Researcher: The target is the SCP2 sterol-binding domain-containing protein from Acidithiobacillus.

Target sequence: MERFLSIPWMEAYAAHCSADEALAAALKGFNASIEYGWLDTDYPNVYLTLVNGLPHGVTETLPKKAQLRVHASRETWMRIHQRELSGKKAFLTQQLQFRGSMLTLLKYMDPFNATFRRMGDIPANF

Starting minibinder: MTKEEKRKAFAEKLARKLERVLEEGGGSSSAEEEIDRLQRIFRKFVSKKFKSVEELEELEEEID

Modelled complex:
Amino acid sequence: MERFLSIPWMEAYAAHCSADEALAAALKGFNASIEYGWLDTDYPNVYLTLVNGLPHGVTETLPKKAQLRVHASRETWMRIHQRELSGKKAFLTQQLQFRGSMLTLLKYMDPFNATFRRMGDIPANF
Amino acid sequence: MTKEEKRKAFAEKLARKLERVLEEGGGSSSAEEEIDRLQRIFRKFVSKKFKSVEELEELEEEID
């Protein structure tokens, strides 16, 4: 069992999401590096690069530019992983903090919410 | 104002509205409905079917 948002965890998670045909279709056209981070824990940020909605790398080293950033407390990440809190609800309550283009968030809100739900499919410790 | 300038202003207004909903909504069901409404407005905007600035102005009124 890997730590939540570690490189091996993120690699398994990204592979899992890319195997979902409906989700992959909904993310077509999405090109970005996403920073996943912590509000209250010393764990490093992890970066997932998507090209046309498909995974093209996971690092802990800042890529040239992380176009989107999502950060939450350890407890909020646990609740998302346990599906006690949806990604959309977490954004609305500011428990999941978003930095990036609001138009991109509007365009991809539904598939992003689905990816947050899929986090619970990959076992993790915190 | 040109169509292109109006489209840019529209996109900026829509982005500001979403940002306010996220900052002020407090997780309410009305805030969730507001996000869904803004998503519908955005889909109309990107269809690029506008024949005039007036049509875009009509859509812009829905943002508020």

Modeller: Every structure and effect on binding described here is computed, not measured.

Researcher: What happens with p.Glu19Val, p.Glu32Lys and p.Phe42Trp in the binder?

Modeller: Glu19, in helix 1, touches target Met102. In helix 2, Glu32 pairs with target Lys89 and meets Leu92, while Phe42 rests against target Leu103, Leu106 and Lys107. Predicted binding is far weaker than at the start. No reliable pose emerges. Charge repulsion or crowding may contribute, but the edits cannot be separated.

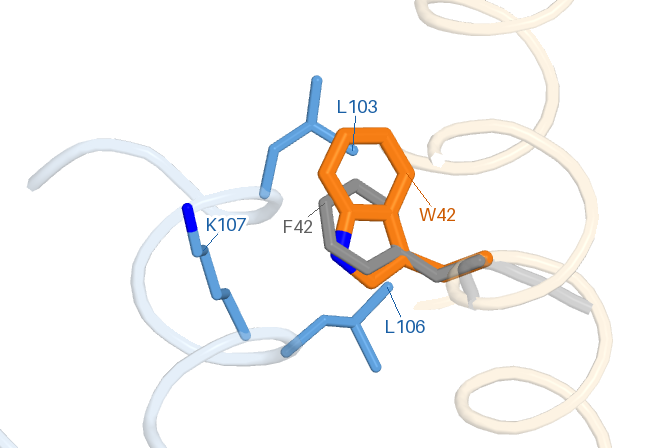
Binder p.Phe42Trp, overlaid on the earlier pose near target Leu103, Leu106 and Lys107, with the old side chain gray, the new orange and target residues blue. Throughout, dashed lines are the polar contacts of just the one model drawn; only those that persist from model to model count as bonds in the text.

Researcher: And p.Gly26Phe with p.Arg43Met?

Modeller: Gly26, in the loop, grazes target Leu92 and Thr93, and Arg43, in helix 2, forms a salt bridge with target Asp110. The pair is expected to hurt greatly. The binder's placement becomes uncertain, perhaps because the loop needs glycine's flexibility or because methionine cannot keep the bridge.

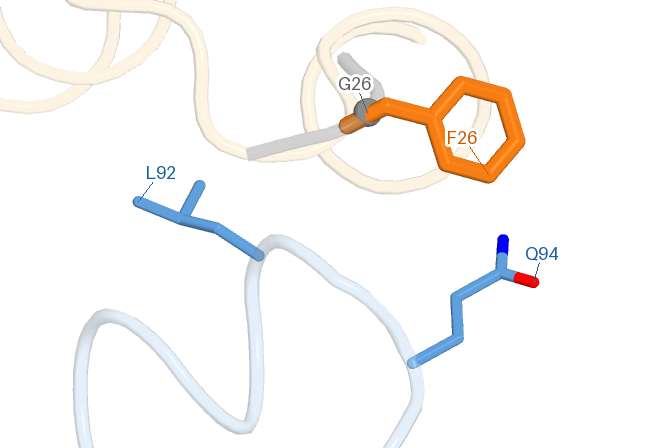
Binder p.Gly26Phe beside target Leu92 and Gln94.

Researcher: What about p.Leu22Met, p.Leu38His and p.Arg43His?

Modeller: Leu22, in helix 1, touches target Phe91 and makes a backbone hydrogen bond to Gln94. Leu38, in helix 2, meets target Leu106, and Arg43 pairs with target Asp110. Predicted affinity is much lower, with no dependable pose. A polar histidine beside a hydrophobic surface is one possible cause.

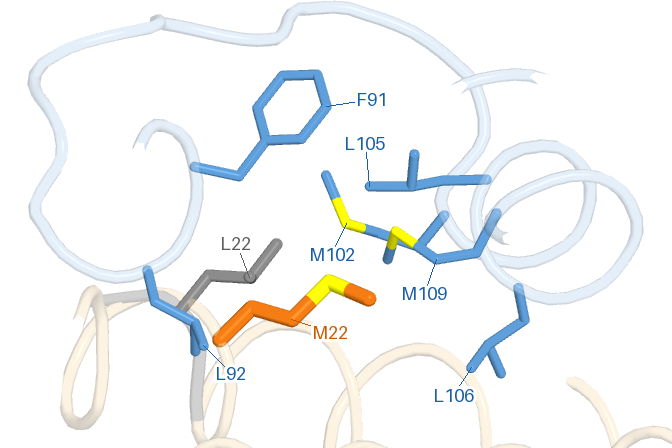
Binder p.Leu22Met, overlaid on the earlier pose near target Phe91, Leu92 and Met102.

Researcher: How do p.Ala11Glu, p.Asp36Glu and p.Gln39Lys fare?

Modeller: Ala11, in helix 1, only brushes target Leu103. In helix 2, Asp36 pairs with target Lys88, and Gln39 hydrogen-bonds to the target's Leu106 backbone. The predicted effect is positive, so this variant becomes the reference, the design that further edits build on.

Glu11 now lies against target Leu103, and Glu36 keeps the bridge despite nearing the target's negative Asp110. Lys39 touches target Leu106 and takes over the Asp110 bridge from binder Arg43. Longer side chains may reach their partners better, though no single edit can be credited.

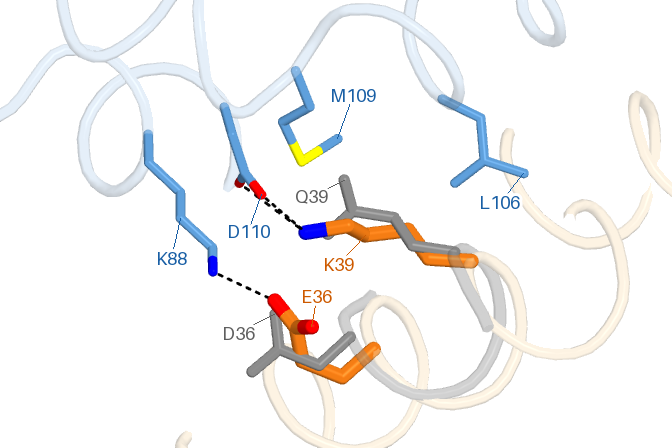
Binder p.Gln39Lys and p.Asp36Glu with target Lys88, Leu106, Met109 and Asp110.

Researcher: What does p.Arg43Lys do?

Modeller: In this reference, Arg43 hardly reaches target Asp110. Predicted binding is essentially unchanged, and arginine stays. Lysine finds no lasting contact, so there is probably little to lose here.

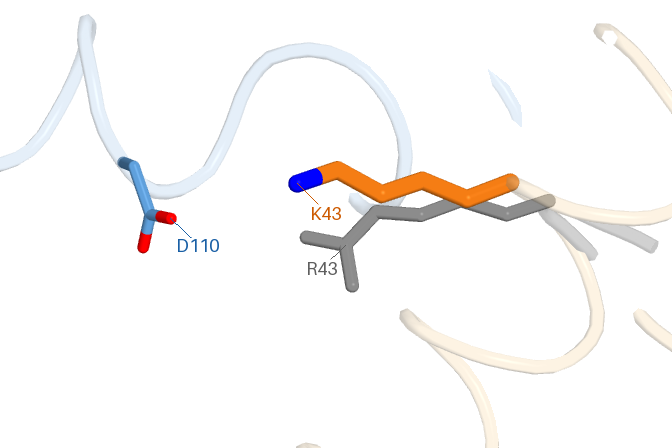
Binder p.Arg43Lys near target Asp110.

Researcher: And p.Glu11Asp, p.Glu32Asp and p.Glu36Asp?

Modeller: These glutamates meet target Leu103, Leu92 and Lys88, respectively. Shortening them together is computed to be highly unfavorable, and no convincing complex forms. The charges are the same, which points to lost reach or aspartate's poorer fit in helices.

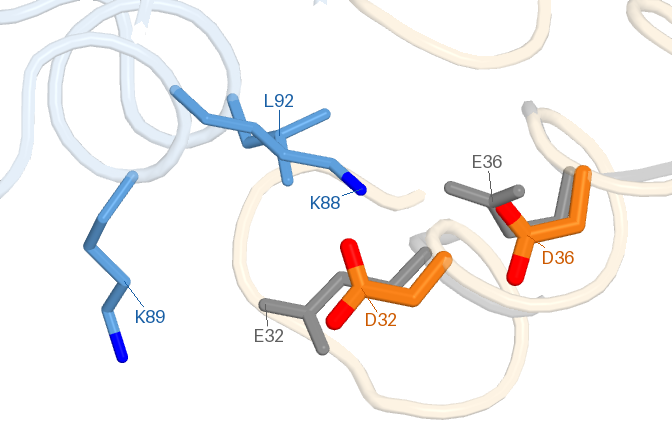
Binder p.Glu32Asp and p.Glu36Asp with target Lys88, Lys89 and Leu92.

Researcher: What comes of p.Ala15Ser with p.Leu18Glu?

Modeller: Both sit in helix 1 against target Met102, with Ala15 also touching target Leu103 and Leu18 target Leu106. Predicted affinity is far lower. The binder has no settled position, plausibly because burying polar groups against these hydrophobic residues costs them their contact with water.

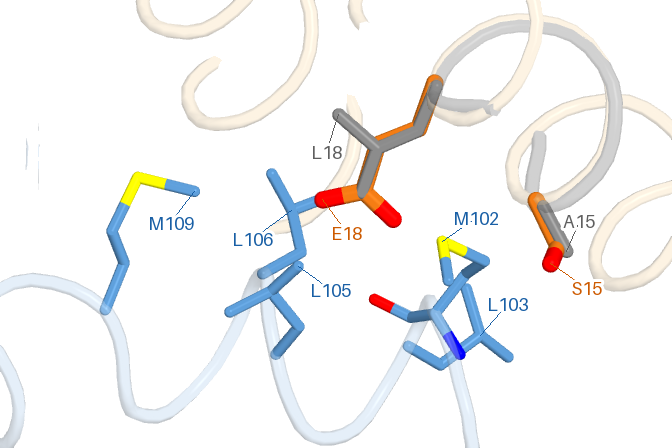
Binder p.Leu18Glu and p.Ala15Ser, overlaid on the earlier pose near target Met102, Leu103 and Leu106.

Researcher: What about p.Glu36Ala alone?

Modeller: Glu36 bridges to target Lys88 while lying near target Asp110. The edit is expected to hurt. Alanine makes no stable contact, and binder Glu19 loses target Met102. The bridge seems worth more than any relief from repulsion.

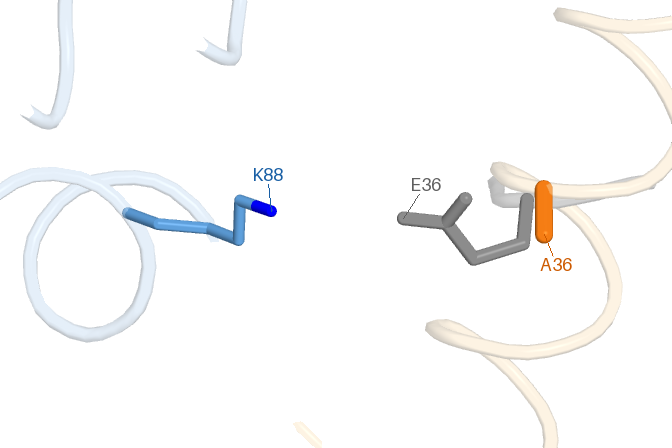
Binder p.Glu36Ala beside target Lys88.

Researcher: How about p.Glu23Asp, p.Glu32Trp and p.Leu38Phe?

Modeller: Glu23, in helix 1, has a backbone hydrogen bond to target Gln94, while Glu32 and Leu38 touch target Leu92 and Leu106, respectively. The predicted effect is negative. Those contacts persist, and Trp32 adds target Lys88 and Lys89, but binder Gly27 loses its backbone hydrogen bond to Lys89. The added bulk may displace the loop.

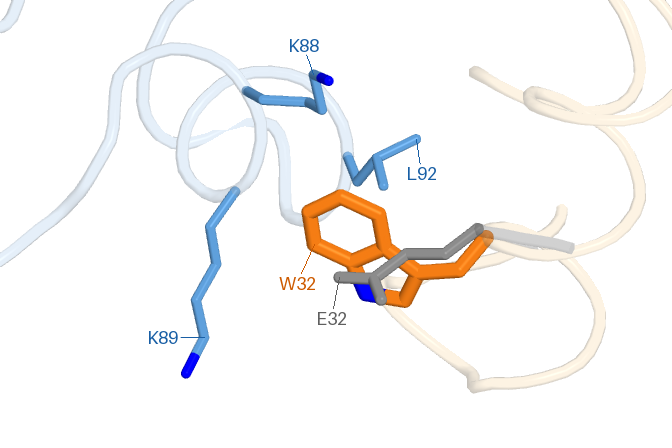
Binder p.Glu32Trp with target Lys88, Lys89 and Leu92.

Researcher: And p.Glu11Leu, p.Glu32Trp and p.Lys39Phe?

Modeller: Glu11 meets target Leu103, Glu32 target Leu92, and Lys39 target Leu106 and Asp110. Predicted binding is much weaker, without a trustworthy pose. Phenylalanine cannot replace lysine's salt bridge, which may be part of the cost.

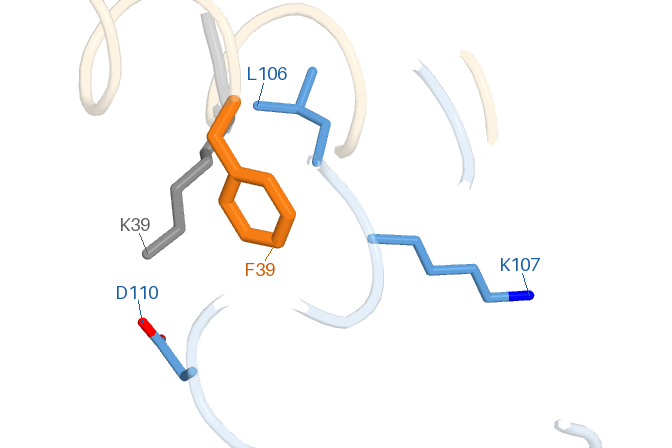
Binder p.Lys39Phe, overlaid on the earlier pose near target Leu106, Lys107 and Asp110.

Researcher: What happens with p.Leu22Ile?

Modeller: In the reference, Leu22 offers a backbone hydrogen bond to target Gln94. Predicted affinity is higher, and the edit is carried forward. Ile22 settles against target Phe91, and binder Glu32 regains its bridge to target Lys89. Branching nearer the backbone may seat this end of the helix better.

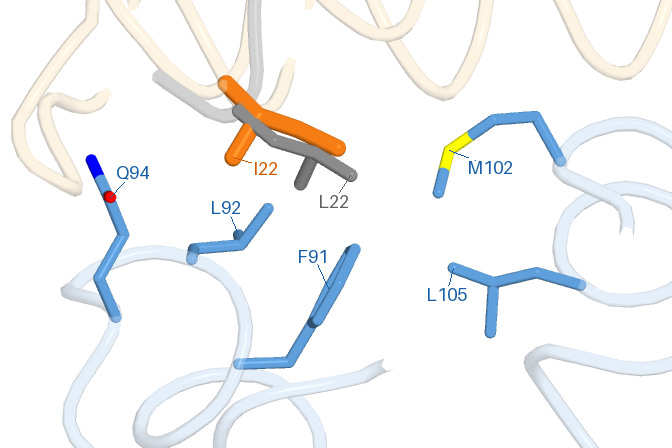
Binder p.Leu22Ile among target Phe91, Leu92, Gln94, Met102 and Leu105.

Researcher: What about p.Ile22Ser with p.Glu36Gln?

Modeller: Ile22 touches target Phe91, and Glu36 pairs with target Lys88. The predicted effect is strongly negative. Ser22 still meets Phe91 and hydrogen-bonds to its backbone, but Gln36 scarcely reaches Lys88. Binder Glu32 loses target Lys89 and Leu92, and binder Leu38 loses target Leu106. Removing both hydrophobic bulk and charge apparently loosens the wider interface.

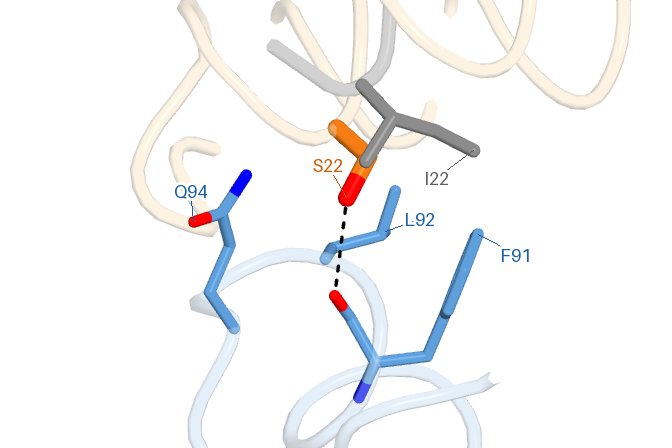
Binder p.Ile22Ser with target Phe91, Leu92 and Gln94.

Researcher: And p.Glu32Ser with p.Lys39Arg?

Modeller: Glu32 engages target Lys89 and Leu92. Lys39 engages target Leu106 and Asp110, near the target's like-charged Lys88. This variant is computed to be very unfavorable. Arg39 keeps those neighbors and adds target Met109, but Ser32 only skims Leu92, and binder Leu38 loses Leu106. Losing the Glu32 contacts is a plausible cause, though arginine may contribute.

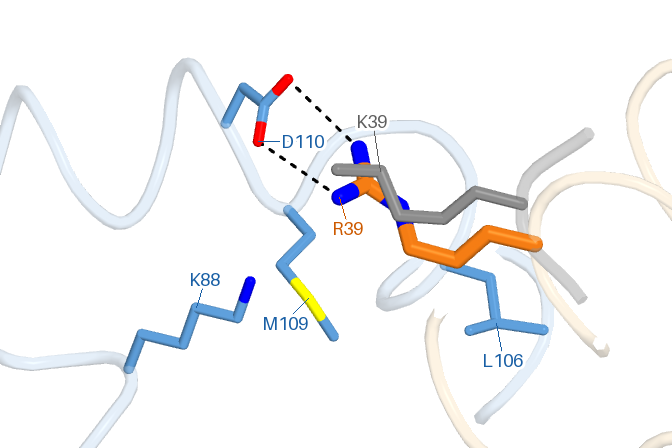
Binder p.Lys39Arg with target Lys88, Leu106, Met109 and Asp110.

Researcher: What does p.Glu19Trp do?

Modeller: Glu19 lies against target Met102. Predicted binding is weaker. Tryptophan touches the same residue, so the contacts leave this unexplained.

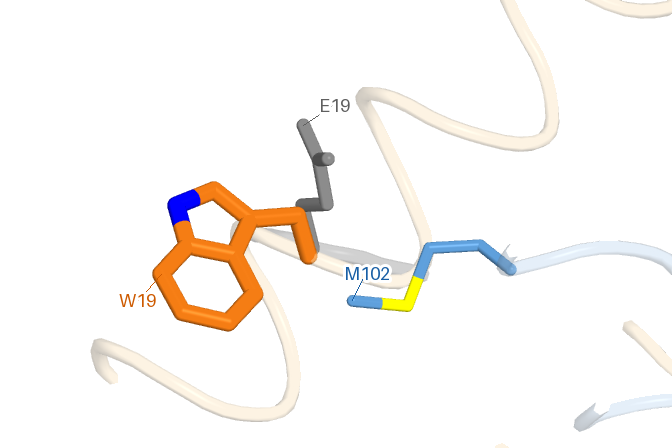
Binder p.Glu19Trp beside target Met102.

Researcher: How do p.Leu18Val and p.Val46Leu fare?

Modeller: Leu18 touches target Met102 and Leu106, while Val46, in helix 2, has no consistent target partner. The pair is expected to help, and both edits join the reference. Val18 keeps its partners, and Leu46 reaches target Lys107. Binder Ile22 gains target Gln94, while binder Leu38 loses target Leu106. The helices may fit more snugly, but either edit could be responsible.

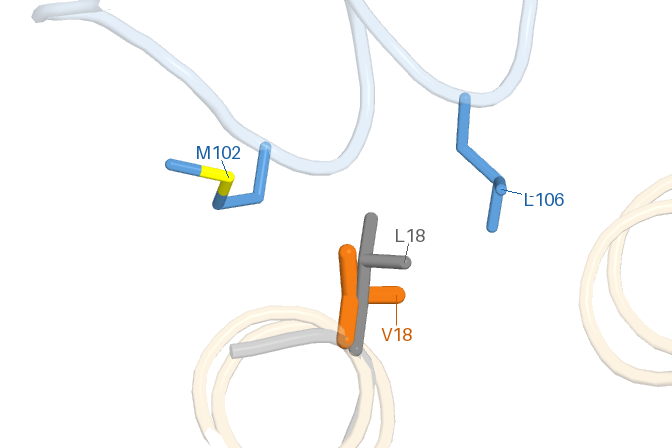
Binder p.Leu18Val with target Met102 and Leu106.

Researcher: And p.Leu14Lys?

Modeller: Leu14, in helix 1, rests on target Leu103 and Leu106. Predicted affinity is far lower, so leucine stays. No credible pose remains, probably because lysine brings a charge onto a hydrophobic patch.

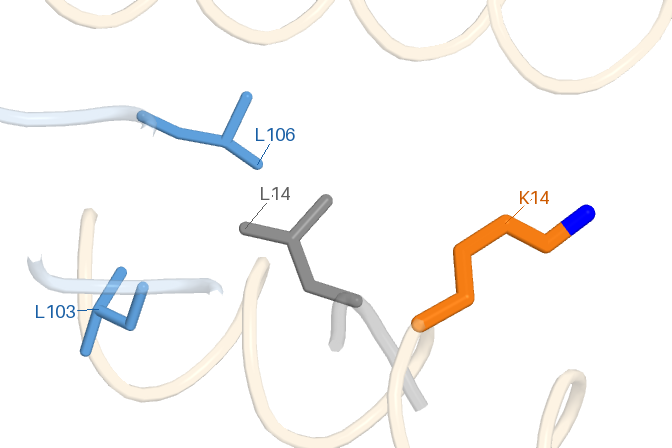
Binder p.Leu14Lys with target Leu103 and Leu106.

Researcher: Which design is best overall?

Modeller: It carries p.Ala11Glu, p.Leu18Val, p.Leu22Ile, p.Asp36Glu, p.Gln39Lys and p.Val46Leu. Its predicted binding is far stronger than the starting design's, and its interface is modelled with confidence.

Final sequence: MTKEEKRKAFEEKLARKVERVIEEGGGSSSAEEEIERLKRIFRKFLSKKFKSVEELEELEEEID

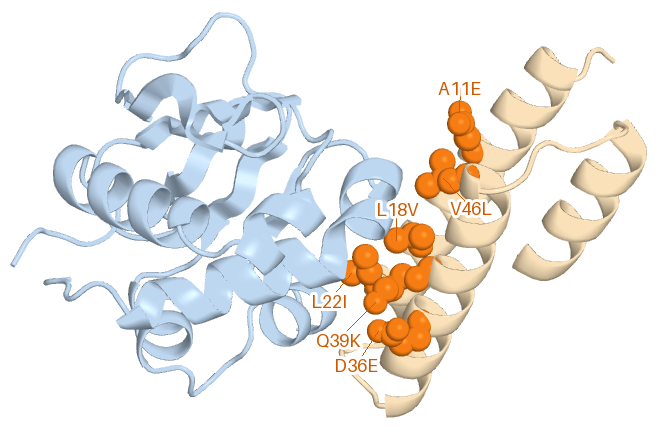
The final complex, with the target pale blue, the binder pale orange and side chains that differ from the start as orange spheres.

Researcher: What does this target want from a binder?

Modeller: The predictions favor a hydrophobic face, formed by binder Leu14, Ala15, Val18, Ile22, Ile35 and Phe42, covering target Phe91, Leu92, Met102, Leu103, Leu106 and Met109. Binder Glu11 and Leu46 extend that contact.

Around it, they favor long, complementary charges: binder Glu32 for target Lys89, Glu36 for target Lys88, and Lys39 for target Asp110. Binder Arg43 also bridges to Asp110 in the final design, though that contact comes and goes.

Single edits favor isoleucine over leucine at binder position 22, and argue against lysine at 14, tryptophan at 19 and alanine at 36. Combined edits suggest, less certainly, avoiding polar residues on the hydrophobic face, shortened glutamates, and added aromatic bulk in or near the loop.